Researcher: The binder covers a patch of helices and loops, mixing hydrophobic and charged side chains, on a DUF6471 domain-containing protein from Caballeronia.

Target sequence: MTDAERAWADLASRVARVALTRKDISYAALVEALATIGIAESERAIVSRVSRGTLRLSMLLQILSVGGNRLPRLWLQAFTAVDDWPSAAQAVIRAELSQRSDAVGPPIVTTKELAHRLQSFGAPVTLPTLSAHVASGTMPLALFLQCITALNSRSLDDFIDFEDLLAVAQSKK

Starting minibinder: DERRLYLAFFKVLRELIKEKGVSKDDRSRFSAKAFKILFKALLKLYESDEDDDSLIDEMVDAIRELFR

The predicted pose of the binder on its target:
């Protein structure tokens, strides 16, 4: 794991831990809540994924949902079009690609353009890999954070300062 | 407000999973669909001045339909 990859994983860990801390959810309570909704994960596996920042976006969505967290309106709208958790993650990613931070320019960022922006972040992902994650809804949260940073998305402002995302994106020239 | 929607949601979801004997394997599919219904109700709450009790009743009814 490169230093850049580790830095993004640390930010993913922070997002997940803030989501739990804001609702006073212990890992044991999280395991039970996820099991109740049919997500069978051991406490050890969840602790490892959250502490190492290796969880998928879909797991963050599950954490936010069982905790009763306020979701971005963009994500709520994306959720209304789907019937399962992998499709929910896919819909969230596509919704972020369709949103711009400014009022000018095209309404959709292609995965090719997104991959190009990500290459400047020091943890490059190939276009085929990025495309596969977008298509499958299996994107790691750490990669998703890179994506929303490159898209200038403020969807996670409740959980992490955007300036901290920018700092990591800019630290590896 | 949104707190009342969340409280009603978790109450009805837990009751129906228990009452209908939803299998462990089916819970994930039903839960994702139930959350979709909750999120539609939340969007109505944020986008309109609809009455909280009306939104709660509509949400609860839709969730009960999932388990028929």
């Amino acid at each position: 794991m490169t230093d850049a990859e580790r830095a993004w994983a640390d930010l993913a860990s922070r997002v997940a831990r803030v989501a739990l801390t804001r609702k006073d959810i212990s890992y044991a309570a999280l395991v039970e809540a996820l099991a109740t909704i049919g997500i069978a994960e051991s406490e050890r596996a969840i602790v490892s994924r959250v502490s190492r920042g290796t969880l998928r976006l879909s797991m963050l969505l599950q954490i936010l949902s069982v905790g009763g967290n306020r979701l971005p309106r963009l994500w709520l709208q994306a959720f209304t079009a789907v019937d399962d958790w992998p499709s929910a993650a896919q819909a969230v990613i596509r919704a972020e690609l369709s949103q711009r931070s400014d009022a000018v320019g095209p309404p959709i960022v292609t995965t090719k353009e997104l991959a190009h922006r990500l290459q400047s972040f020091g943890a490059p992902v190939t276009l085929p890999t990025l495309s596969a994650h977008v298509a499958s809804g299996t994107m790691p949260l750490a990669l998703f954070l890179q994506c929303i940073t490159a898209l200038n998305s403020r969807s996670l402002d409740d959980f992490i300062d955007f300036e901290d995302l920018l700092a990591v994106a800019q630290s590896k020239k | 407000d949104e707190r009342r929607l969340y409280l009603a949601f978790f109450k009805v979801l837990r009751e129906l999973i228990k009452e209908k004997g939803v299998s462990k394997d089916d819970r994930s599919r039903f839960s994702a669909k139930a959350f979709k219904i909750l999120f539609k109700a939340l969007l109505k709450l944020y986008e309109s001045d609809e009455d909280d009790d009306s939104l709660i009743d509509e949400m609860v009814d839709a969730i009960r339909e999932l388990f028929r």

Modeller: Every structure and every shift in binding here is computed, with no measurement to confirm it.

Researcher: Binder Ser28 hydrogen-bonds to target Ile37, Phe35 touches target Ile37, Ser65 and Trp85, and Leu43 touches target Leu76 and Gln77. True or false: serine 28 to histidine, phenylalanine 35 to isoleucine and leucine 43 to methionine together weaken binding.

Modeller: True, predicted binding is far weaker, so the start remains the running best. His28 loses the backbone hydrogen bond and Ile35 loses target Ser65; either could contribute.

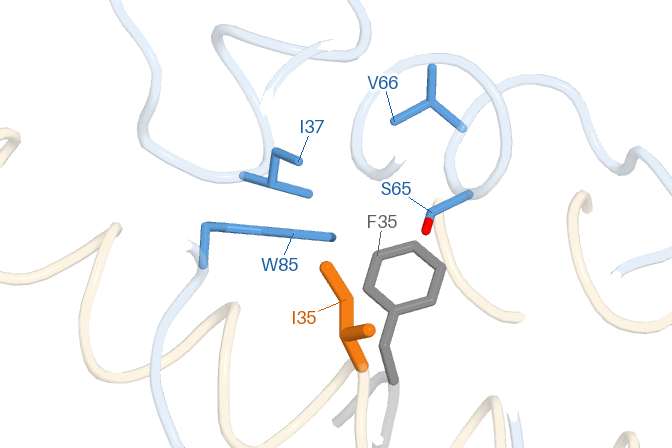
Phenylalanine 35 to isoleucine (old side chain gray, new orange), with target Ile37, Ser65 and Trp85 in blue. In every panel, a dashed line is a polar contact in that particular model; some don't hold up in repeat predictions, and the text doesn't count them.

Researcher: Binder Arg27 grazes target Gly38, Phe39 touches target Leu71, Leu76 and Phe79, and Glu47 salt-bridges target Arg73. Would arginine 27 to threonine, phenylalanine 39 to alanine and glutamate 47 to arginine make the complex more or less stable?

Modeller: Far less stable, by prediction. Ala39 hardly reaches the target, and Arg47 trades the salt bridge for a like charge, a plausible cost.

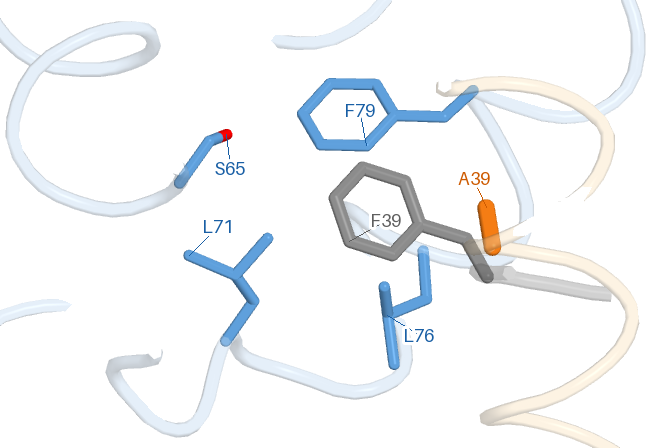
Phenylalanine 39 to alanine, with target Leu71, Leu76 and Phe79.

Researcher: Are phenylalanine 35 to leucine and phenylalanine 39 to leucine, replacing rings against target Trp85 and Phe79 respectively, likely to make the binder stickier?

Modeller: No, it is predicted to be far less sticky. No reliable pose emerges to explain why.

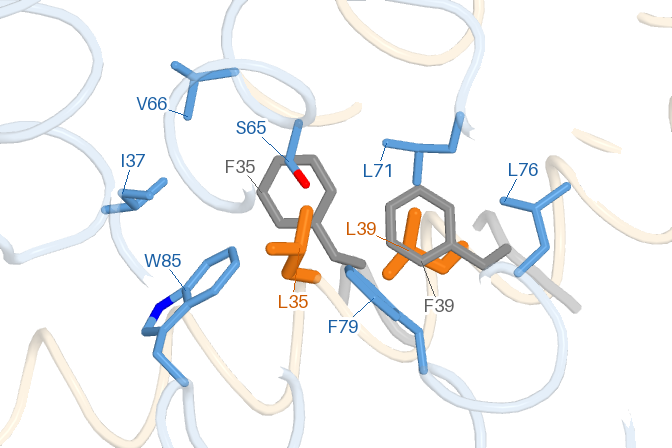
Phenylalanines 35 and 39 to leucine, with target Phe79 and Trp85.

Researcher: Binder Tyr6 touches target Gly68 and hydrogen-bonds to target Asn69's backbone. True or false: tyrosine 6 to phenylalanine, with leucine 43 to isoleucine beside target Leu76, weakens binding.

Modeller: False, predicted binding is about equal, and the start stays. Both keep their packing, and the lost hydrogen bond seems dispensable.

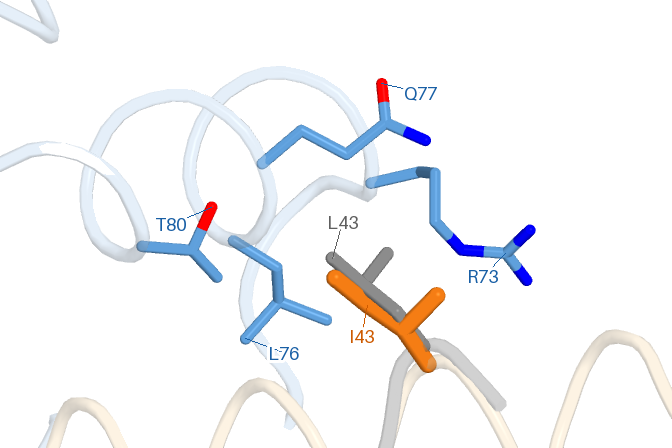
Leucine 43 to isoleucine, with target Leu76 and Gln77.

Researcher: With lysine 33 to aspartate, against target Asp83, and phenylalanine 39 to tyrosine, against target Phe79, is the complex more or less stable?

Modeller: About equally stable in the model, so neither is kept. Tyr39 hydrogen-bonds to target Ser65, perhaps offsetting repulsion between Asp33 and target Asp83.

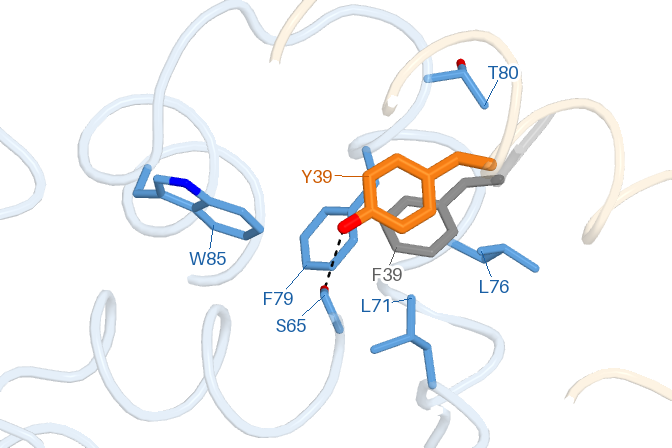
Phenylalanine 39 to tyrosine, with target Ser65, Leu71 and Phe79.

Researcher: Binder Ser28 touches target Gly38, and Tyr46 target Leu76. Do serine 28 to glutamine and tyrosine 46 to arginine make it stickier?

Modeller: Yes, by prediction, and this mutant becomes the running best. Gln28 loses its bond to target Ile37, but Arg46 hydrogen-bonds to target Leu71's backbone, possibly outweighing repulsion from target Arg70.

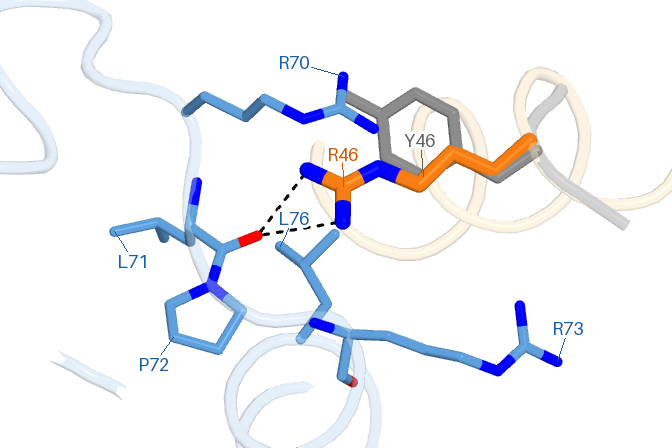
Tyrosine 46 to arginine, with target Arg70, Leu71 and Leu76.

Researcher: True or false: tyrosine 6 to histidine, beside target Gly68, and phenylalanine 39 to serine, beside target Leu71, bind less well than the running best.

Modeller: False, computed binding is similar, and neither carries forward. His6 hydrogen-bonds to target Ser65's backbone, while Ser39 still reaches target Leu76 and Phe79, which may suffice.

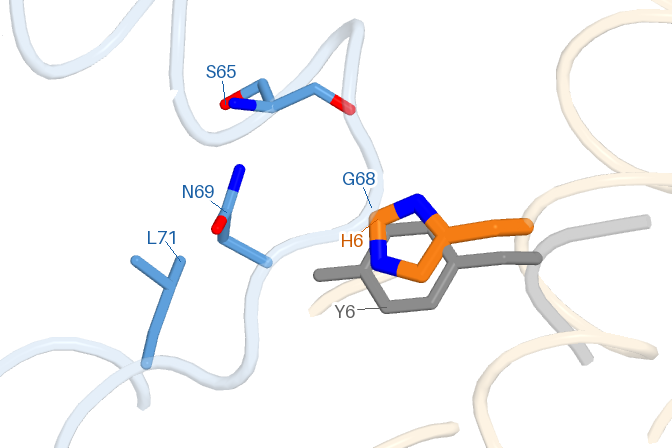
Tyrosine 6 to histidine, with target Ser65, Gly68 and Asn69.

Researcher: Binder Asp26 has no lasting target contact. How does stability respond to aspartate 26 to glutamate plus phenylalanine 39 to serine, against target Phe79?

Modeller: Predicted stability holds, and the running best stays. Glu26 remains unengaged and Ser39 touches only target Phe79, suggesting position 39 needs no ring.

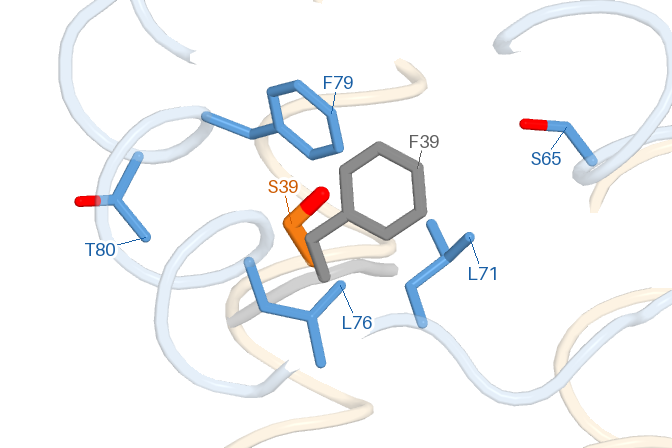
Phenylalanine 39 to serine, with target Leu71, Leu76 and Phe79.

Researcher: Binder Tyr6 bonds to target Asn69, and Phe10 rests on target Val66. Are tyrosine 6 to histidine and phenylalanine 10 to methionine likely to add stickiness?

Modeller: Yes, the mutant is predicted stickier, and both are kept. His6 hydrogen-bonds to the backbone of target Ser65, Val66 and Gly68. Met10 only brushes target Val66, but its flexibility may let His6 settle.

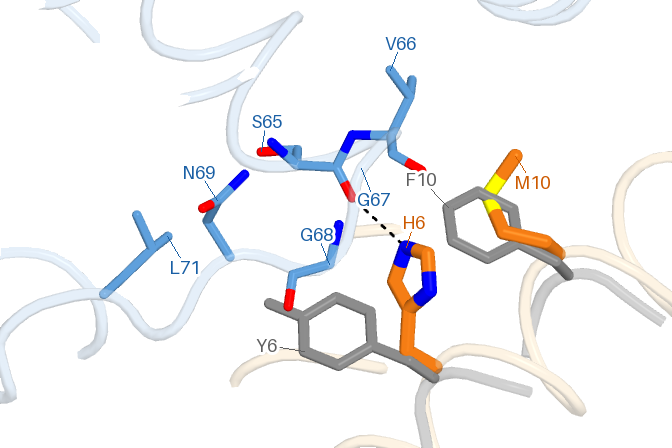
Tyrosine 6 to histidine and phenylalanine 10 to methionine, with target Ser65, Val66 and Gly68.

Researcher: Binder Glu2 and Glu47 pair with target Arg70 and Arg73, and Arg46 bonds to target Leu71. True or false: glutamate 2 to aspartate, arginine 46 to leucine and glutamate 47 to isoleucine weaken binding.

Modeller: True, predicted binding falls sharply. The pose is uncertain, though leucine and isoleucine side chains cannot supply those polar bonds.

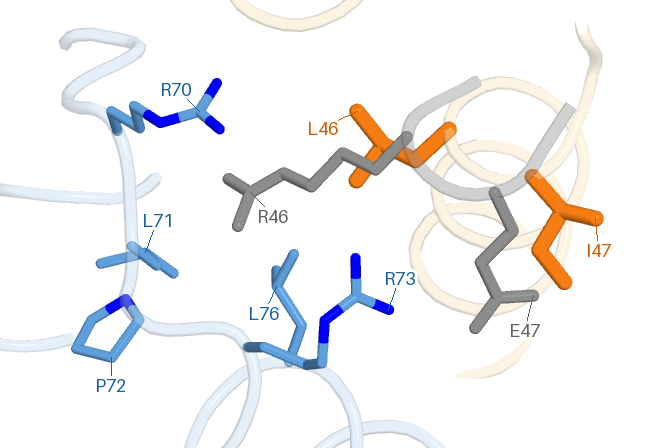
Arginine 46 to leucine and glutamate 47 to isoleucine, overlaid on the earlier pose, with target Arg70, Leu71 and Arg73.

Researcher: Binder Leu42 and Leu43 touch target Leu76, the latter also target Arg73. Would leucine 42 to methionine and leucine 43 to valine raise or lower stability?

Modeller: Lower it, the model predicts. Met42 keeps its contact, but Val43 loses target Arg73, perhaps being too short.

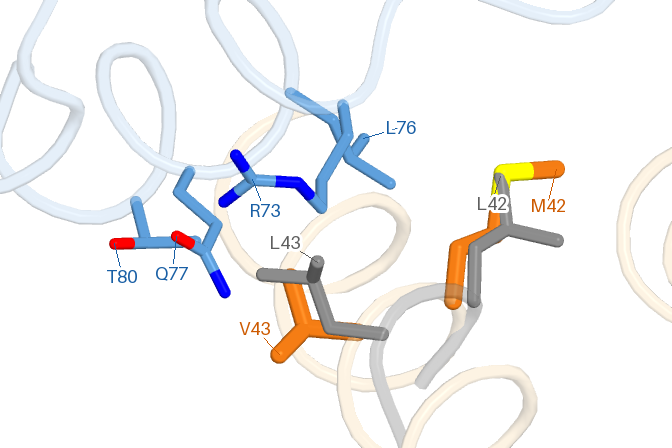
Leucine 42 to methionine and leucine 43 to valine, with target Arg73, Leu76 and Gln77.

Researcher: Binder Phe35 touches target Ser65, Val66 and Trp85, while Lys36 and Glu47 salt-bridge target Asp83 and Arg73. Do phenylalanine 35 to serine, lysine 36 to histidine and glutamate 47 to aspartate make it stickier?

Modeller: No, it is expected to be less sticky. Asp47 keeps its bridge and Ser35 hydrogen-bonds to target Ser65, but losing the ring and the Asp83 bridge may cost more.

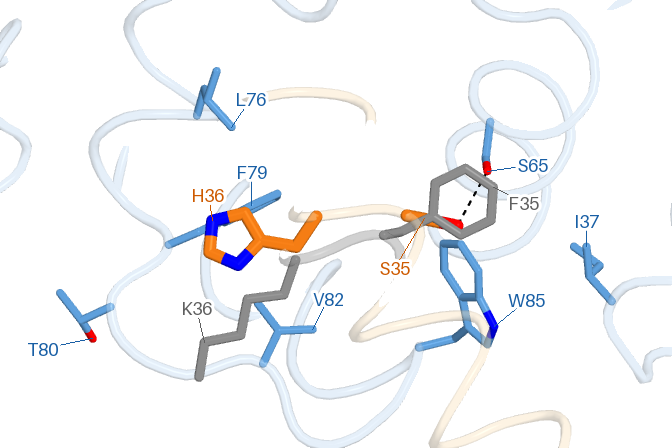
Phenylalanine 35 to serine and lysine 36 to histidine, with target Ser65, Phe79 and Trp85.

Researcher: Binder His6 bonds to the target backbone, and Arg14 pairs with target Glu32. True or false: histidine 6 to tyrosine and arginine 14 to asparagine weaken binding.

Modeller: True, modelled binding drops. Tyr6 hydrogen-bonds only to target Val66, and Asn14 loses the salt bridge; either may matter.

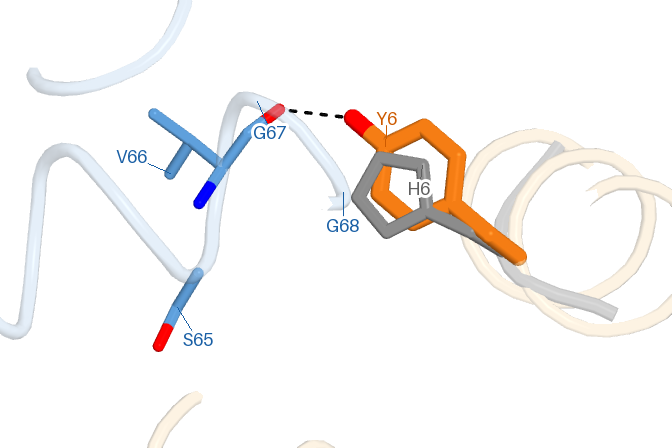
Histidine 6 to tyrosine, with target Ser65, Val66 and Gly68.

Researcher: Binder Lys36 contacts target Thr80 and Asp83, Leu38 has no steady partner, and Phe39 touches target Leu71, Leu76 and Phe79. Is the complex more or less stable with lysine 36 to arginine, leucine 38 to tyrosine and phenylalanine 39 to serine?

Modeller: More stable by prediction, and all are kept. Arg36 retains the salt bridge, lies against target Phe79, Ala81 and Val82, and hydrogen-bonds to Val82's backbone. That may help, though no mutant isolates it. Tyr38 and Ser39 touch little.

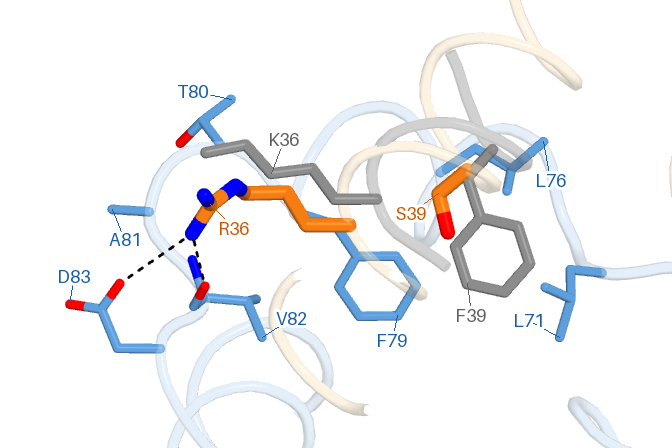
Lysine 36 to arginine and phenylalanine 39 to serine, with target Phe79, Val82 and Asp83.

Researcher: Binder Ala32 touches target Asp84 and Trp85, Arg36 bridges to target Asp83, and Lys40 lacks a steady partner. Are alanine 32 to serine, arginine 36 to glutamate and lysine 40 to arginine likely to add stickiness?

Modeller: No, predicted binding is about unchanged, so none is kept. Ser32 and Glu36 hydrogen-bond to the target backbone, and binder Lys33 takes over the salt bridge, possibly compensating.

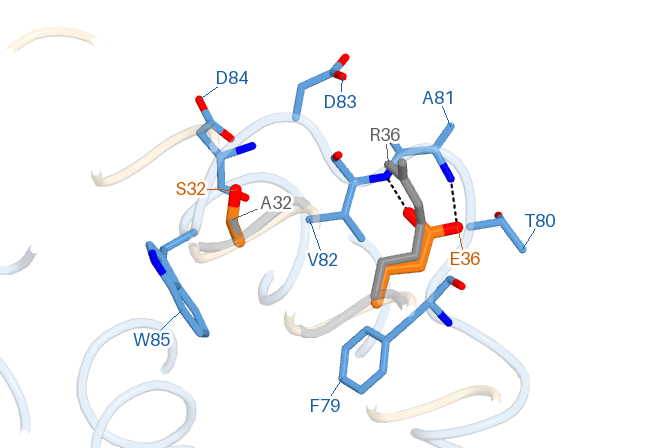
Arginine 36 to glutamate and alanine 32 to serine, with target Val82, Asp83 and Asp84.

Researcher: Which design is best overall?

Modeller: The one carrying His6, Met10, Gln28, Arg36, Tyr38, Ser39 and Arg46, predicted to bind far better than the start: DERRLHLAFMKVLRELIKEKGVSKDDRQRFSAKAFRIYSKALLKLRESDEDDDSLIDEMVDAIRELFR

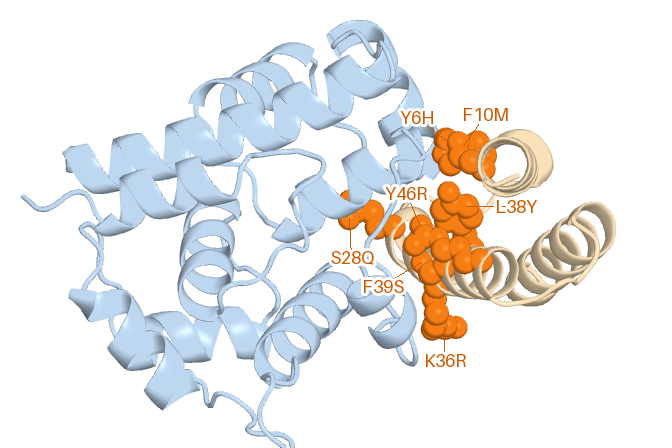
The final complex, target pale blue and binder pale orange, with changed side chains as orange spheres.

Researcher: What does this target want from a binder?

Modeller: Mutations come in groups, so individual roles are inferred. On the binder's first helix, the predictions favor histidine at 6, alongside Met10, bonding to the target backbone from Ser65 to Gly68. On the second, they favor an aromatic ring at 35 against target Trp85, leucine-sized hydrophobes at 42 and 43 against target Leu76, arginine at 46 reaching target Leu71's backbone, and glutamate at 47 facing target Arg73. Binder position 36 suits a long, hydrogen-bonding side chain, with a positive charge there or nearby for target Asp83, while 39 can be as small as serine. Avoid shrinking binder Phe35 or replacing Glu47: every mutant doing either is predicted to bind worse.